User: The target is an immunity protein of the YezG family from Pararhizobium, and the binder is a nanobody, each numbered sequentially along its chain.

Target: MATLDSPAEIYNHVFDALLMLPEGDWLEIHLHADVDDGSVGLTADYRTNTDSTENLDVRKLDHSVSKAIRDLRRIMAGSTGKEWTKAHFLLKRSGEYSVHFD

Starting nanobody: QVQLQESGGGLVQAGGSLRLSCAASGHTDILQVFGWFRQAPGKEREFVGAIITSDGSTSYADSVKDRFTISRDNAKNTVYLEMNNLKPEDTAVYYCAAFFLLGGDVTRASNYNYWGQGTQVTVSS

Expert: Every structure and outcome here comes from a structure prediction model, with no measurement of binding behind it.

User: What happens with arginine in place of the binder's Asn113, in CDR3?

Expert: The change is predicted to be beneficial, and this variant becomes the running best. Asn113 hydrogen bonds to the target's Asn12. Arginine lies along the same target helix, against Asn12, His13 and Asp16, forming a hydrogen bond with His13 and a salt bridge with Asp16. Its reach and positive charge probably suit that acidic neighbour. Elsewhere, binder Leu101 gains contact with target Tyr11, while binder Phe100 loses contact with target Leu91.

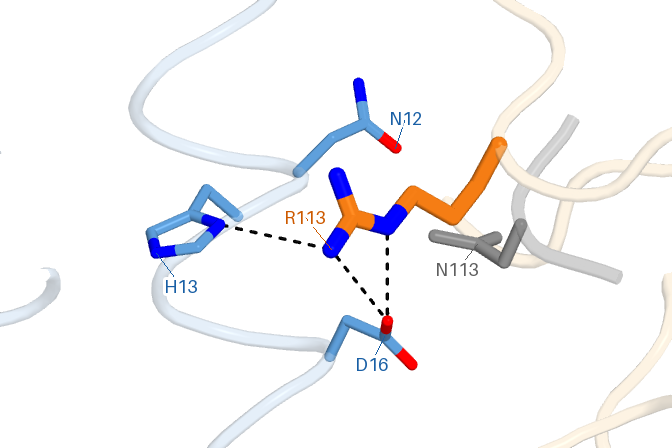
Arginine (orange) in place of the binder's Asn113 (gray), with target residues Asn12, His13 and Asp16 in blue. Here and below, any dashes link polar atoms that lie close in one sampled model; some don't hold up in repeat predictions, and the text doesn't count them.

User: And serine in place of Asn111, in the same loop?

Expert: That is a large predicted loss, so Asn111 stays. In the running best it only grazes the target's Asn12, yet with serine the model cannot place the nanobody reliably. So faint a contact does not explain the size of the effect.

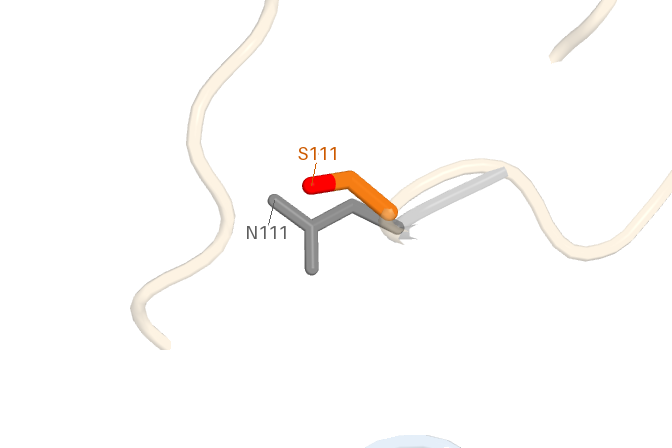
Serine in place of the binder's Asn111, with the variant laid onto the earlier design's pose.

User: What about glutamate in place of its neighbour, Ser110?

Expert: This variant is far less likely to bind, by the model, and is set aside. Ser110 makes only marginal contact with the target's Asn12, and the glutamate variant has no dependable bound arrangement. A longer, negative side chain may be unwelcome near a target helix carrying Glu9 and Asp16, though that is an inference.

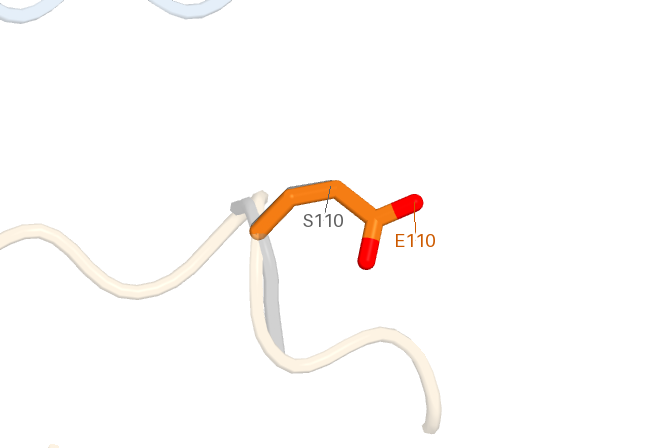
Glutamate in place of the binder's Ser110, with the variant superimposed on the earlier design's pose.

User: How does asparagine in place of Leu101, also in CDR3, fare?

Expert: It is predicted to be strongly deleterious, and leucine is kept. Leu101 rests against Tyr11, Asn12 and Phe15 on the target's helix and Tyr97 on a strand, a largely aromatic patch. Asparagine is similar in size, but its polar amide is costly to bury without hydrogen bond partners. That may be why no convincing complex emerges.

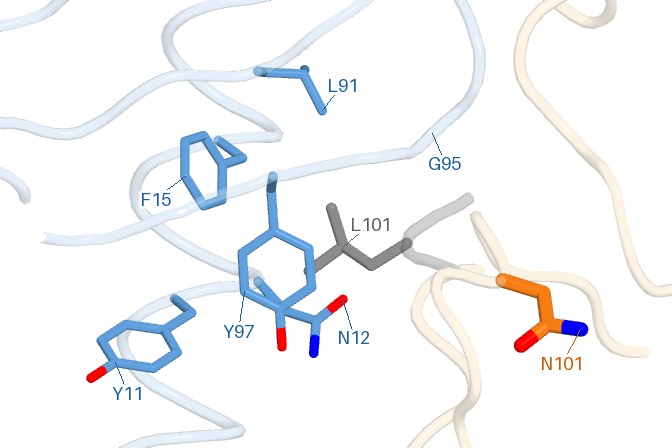
Asparagine in place of the binder's Leu101, laid onto the earlier pose, with target residues including Tyr11, Asn12, Phe15 and Tyr97.

User: In CDR1, what does threonine in place of Asp29 do?

Expert: The variant is far inferior by the score, so the running best stands. Asp29 forms a salt bridge with Arg93, in a target loop. Threonine can hydrogen bond but has no charge to pair with arginine, and losing that attraction plausibly explains why the nanobody's position becomes uncertain.

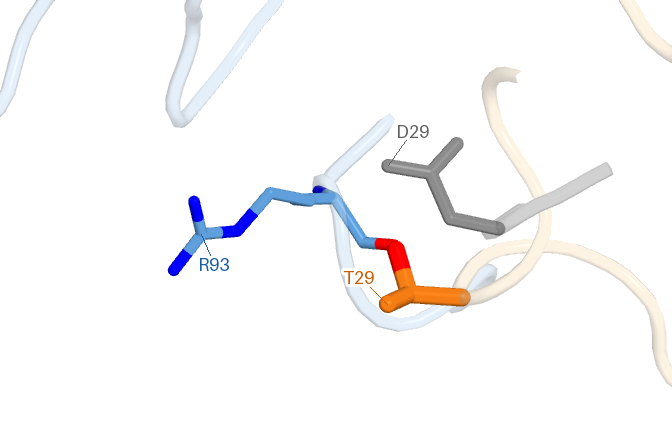
Threonine in place of the binder's Asp29, with the target's Arg93.

User: And asparagine in place of Phe100, in CDR3?

Expert: A large loss is predicted, and Phe100 remains. Its ring lies against Phe15, Asp16 and Leu19 on the target's helix. With asparagine, the model finds no trustworthy way to seat the binder. A small polar amide is probably a poor substitute for a broad nonpolar surface beside the target's phenylalanine and leucine.

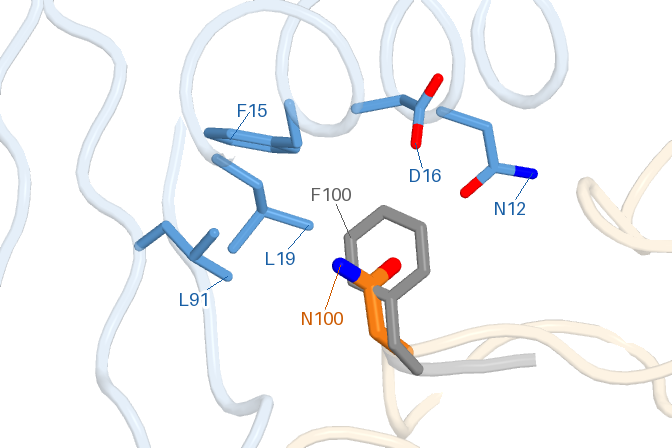
Asparagine in place of the binder's Phe100, with target residues Asn12, Phe15, Asp16, Leu19 and Leu91.

User: What about valine in place of the binder's Leu101?

Expert: By the model, this variant is much less likely to bind, and it is dropped. Leucine's fit against the target's Tyr11, Asn12, Phe15 and Tyr97 gives way to an unresolved binding mode. Valine is also hydrophobic, but shorter and branched closer to the backbone. Together with the asparagine result, this suggests that the site needs reach and shape as well as nonpolar character.

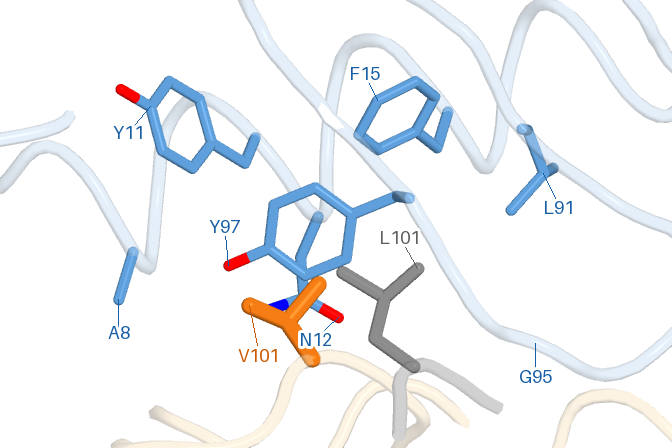
Valine in place of the binder's Leu101, with target residues including Tyr11, Asn12, Phe15 and Tyr97.

User: What comes of glutamate in place of Ile30, in CDR1?

Expert: The change is predicted to be highly deleterious, so isoleucine stays. Ile30 makes a hydrophobic contact with the target's Leu19, whereas the variant cannot be positioned with any certainty. Glutamate would bring a charge up to that nonpolar side chain, where giving up its surrounding water is likely to be unfavorable.

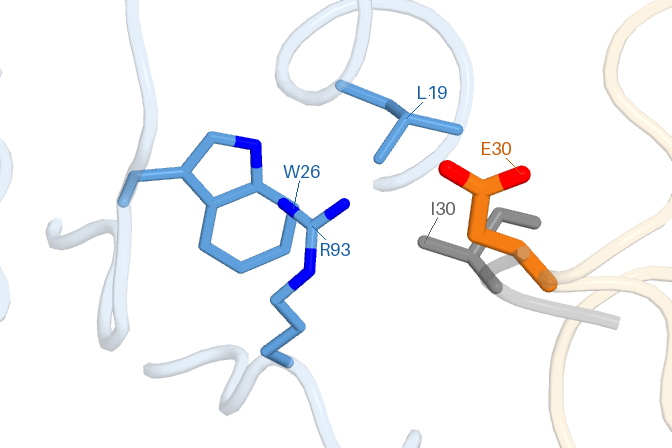
Glutamate in place of the binder's Ile30, with target residues Leu19, Trp26 and Arg93.

User: And glycine in place of the binder's Phe100?

Expert: This is far inferior by the score and is not carried forward. Glycine removes the whole side chain that covers the target's Phe15, Asp16 and Leu19, and no reliable complex is predicted. The missing packing is the simplest explanation, though glycine may also make CDR3 too flexible.

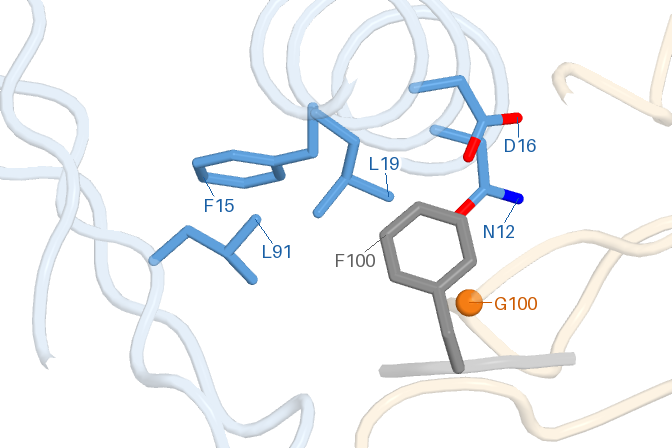
Glycine in place of the binder's Phe100, with target residues including Phe15, Asp16 and Leu19.

User: How about asparagine in place of Tyr114, in CDR3?

Expert: The prediction is a large loss, leaving the running best as it is. Tyr114 both leans on the target's Asp16 and hydrogen bonds to it, while the variant has no settled placement. Asparagine can donate a hydrogen bond too, but it is much shorter and probably cannot reproduce the reach or packing of the ring.

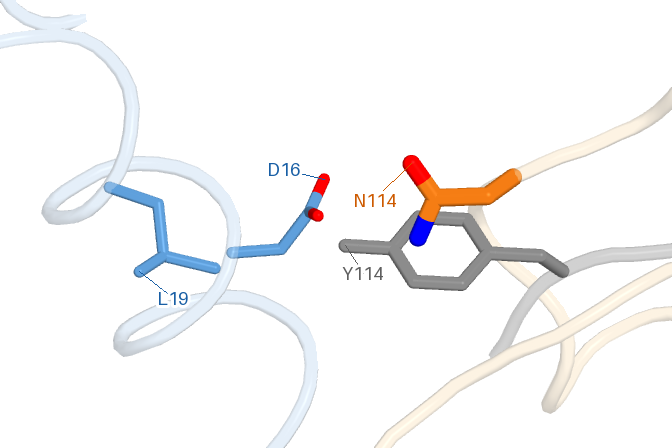
Asparagine in place of the binder's Tyr114, with target residues Asp16 and Leu19.

User: What does isoleucine in place of the binder's Phe100 do?

Expert: It makes binding far less likely, by the model, and phenylalanine is retained. The contacts with the target's Phe15, Asp16 and Leu19 have no credible replacement, because the whole docking becomes uncertain. Since nonpolar isoleucine fares badly, as asparagine and glycine do, the size and flat face of the ring appear to matter.

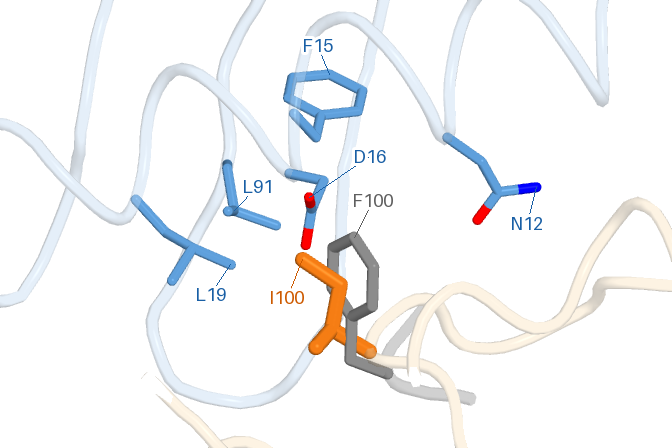
Isoleucine in place of the binder's Phe100, with target residues including Phe15, Asp16 and Leu19.

User: And leucine in place of Gly104, in CDR3?

Expert: That is a predicted gain, and Leu104 joins Arg113 in the running best. Glycine has no consistent contact with the target, whereas leucine reaches the target's Tyr97, the strand residue that binder Leu101 also touches. The added side chain probably extends the hydrophobic packing around that ring. Replacing glycine may also restrict the loop's movement.

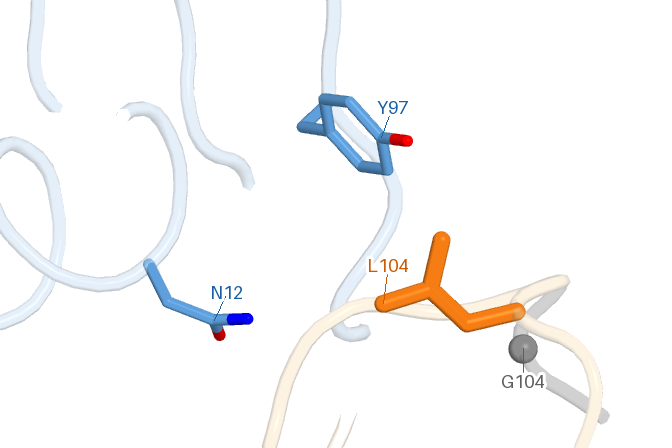
Leucine in place of the binder's Gly104, with target residues Asn12 and Tyr97.

User: What about isoleucine in place of Gln32, in CDR1?

Expert: The variant is inferior by the score, so glutamine stays. Gln32 hydrogen bonds to the backbone of the target's Ser94 and sits against Gly95. Isoleucine's side chain cannot form that bond and only brushes Arg93, Ser94 and Gly95.

Other contacts shift too. Binder Phe100 trades the target's Phe15 and Asp16 for Trp26, Arg93 and Gly95, and binder Arg113 loses its hydrogen bond to target His13. This wider rearrangement may contribute to the loss.

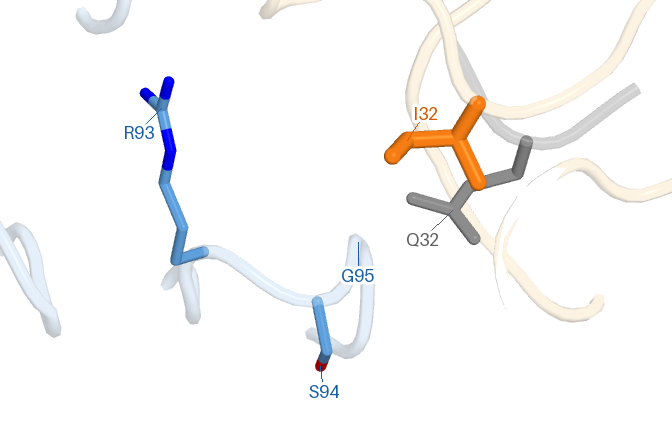
Isoleucine in place of the binder's Gln32, with target residues Arg93, Ser94 and Gly95.

User: How does tyrosine in place of the binder's Leu101 fare?

Expert: It is predicted to be severely deleterious and is not adopted. Leucine nestles among the target's Tyr11, Asn12, Phe15 and Tyr97, but tyrosine yields no well-defined complex. Its larger ring and hydroxyl may not fit, even among aromatic neighbours. With smaller, more polar and larger replacements all disfavored, the site seems closely matched to leucine.

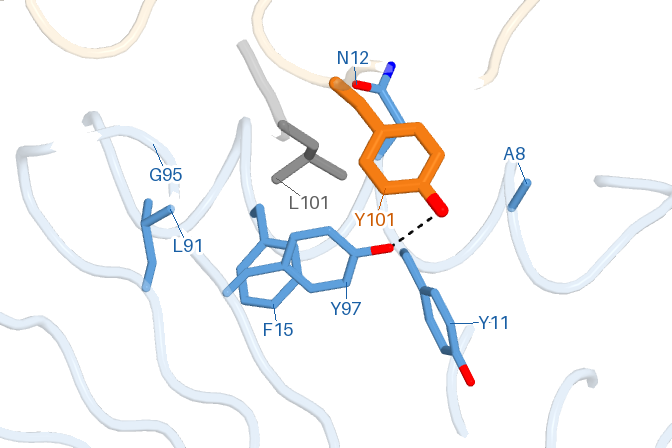
Tyrosine in place of the binder's Leu101, with target residues including Tyr11, Asn12, Phe15 and Tyr97.

User: And threonine in place of the binder's Gln32?

Expert: This change is predicted to be roughly neutral, and the running best keeps glutamine. Threonine gives up the hydrogen bond to the target's Ser94 backbone and the contact with Gly95, merely skimming Ser94. That bond therefore seems dispensable, and its loss alone cannot account for the isoleucine result. Isoleucine's nonpolar bulk is a likelier cause.

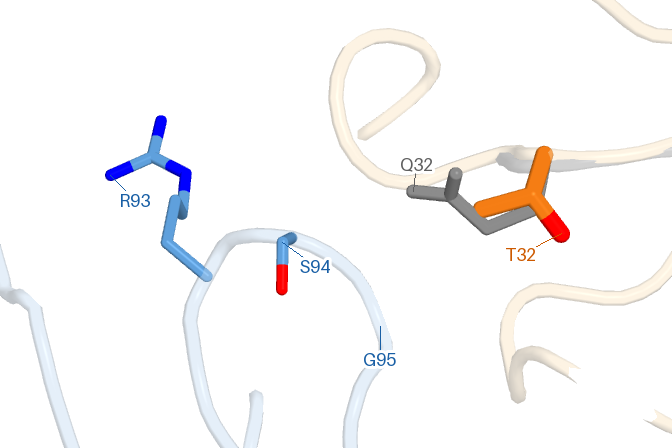
Threonine in place of the binder's Gln32, with target residues Arg93, Ser94 and Gly95.

User: What does serine in place of the binder's Asn111 do in the current running best?

Expert: Here it is superior by the score, and it is carried forward. Both asparagine and serine hydrogen bond to the target's Asn12 through their own backbone, so the contacts do not explain the gain. The same change is a large predicted loss when the binder has Gly104, and Leu104 is the only sequence difference between the two cases. Perhaps leucine steadies CDR3 in a shape that favors the smaller side chain.

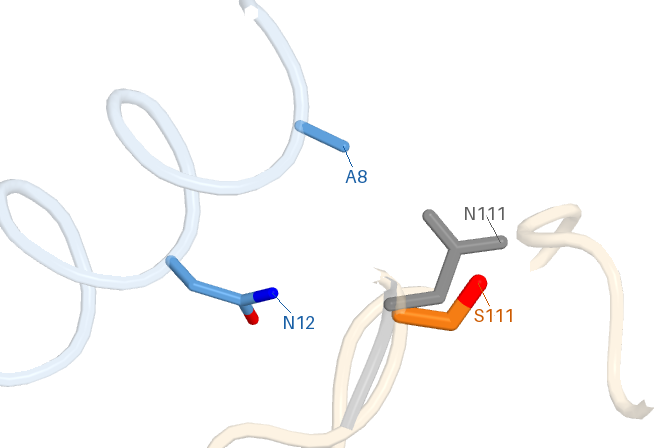
Serine in place of the binder's Asn111, with target residues Ala8 and Asn12.

User: Which design is the best overall?

Expert: It carries leucine in place of Gly104, serine in place of Asn111 and arginine in place of Asn113, all in CDR3. By the model, it is far more likely to bind than the starting nanobody, and its interface is predicted with confidence.

Final nanobody: QVQLQESGGGLVQAGGSLRLSCAASGHTDILQVFGWFRQAPGKEREFVGAIITSDGSTSYADSVKDRFTISRDNAKNTVYLEMNNLKPEDTAVYYCAAFFLLGLDVTRASSYRYWGQGTQVTVSS

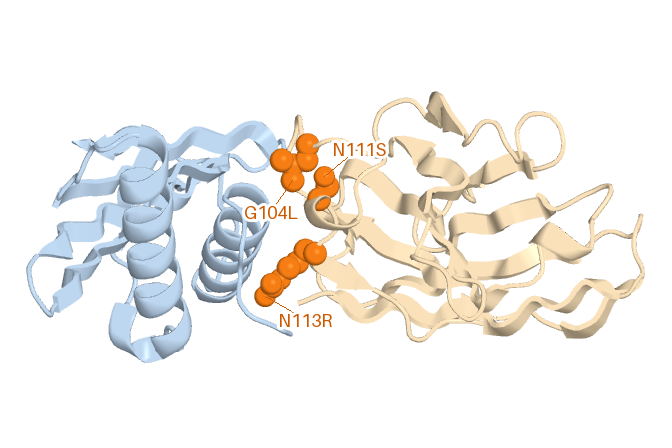
The whole final complex, with the target pale blue, the binder pale orange and the side chains that differ from the start as orange spheres.

User: What does this target want from a binder?

Expert: The predictions favor a hydrophobic centre with closely fitting shapes: phenylalanine at binder position 100 against the target's Phe15 and Leu19, and leucine at 101 among the target's Tyr11, Phe15 and Tyr97. Leucine at 104 and isoleucine at 30 are also preferred to the alternatives seen, although neither keeps a clear target contact in the final complex.

Around that centre, they favor complementary charges and hydrogen bonds. Binder Arg113 and Tyr114 engage target Asp16, and binder Asp29 pairs with target Arg93. Binder Leu102 bonds backbone to backbone with target Gly95, though no variant tests it. Binder position 32 accepts polar glutamine or threonine, while serine at 111 is favored only with Leu104 present.

The predictions argue against reshaping the binder's Phe100 or Leu101, even with other nonpolar residues, and against removing the charge at 29, shortening Tyr114, or placing glutamate at 30 or 110 or isoleucine at 32.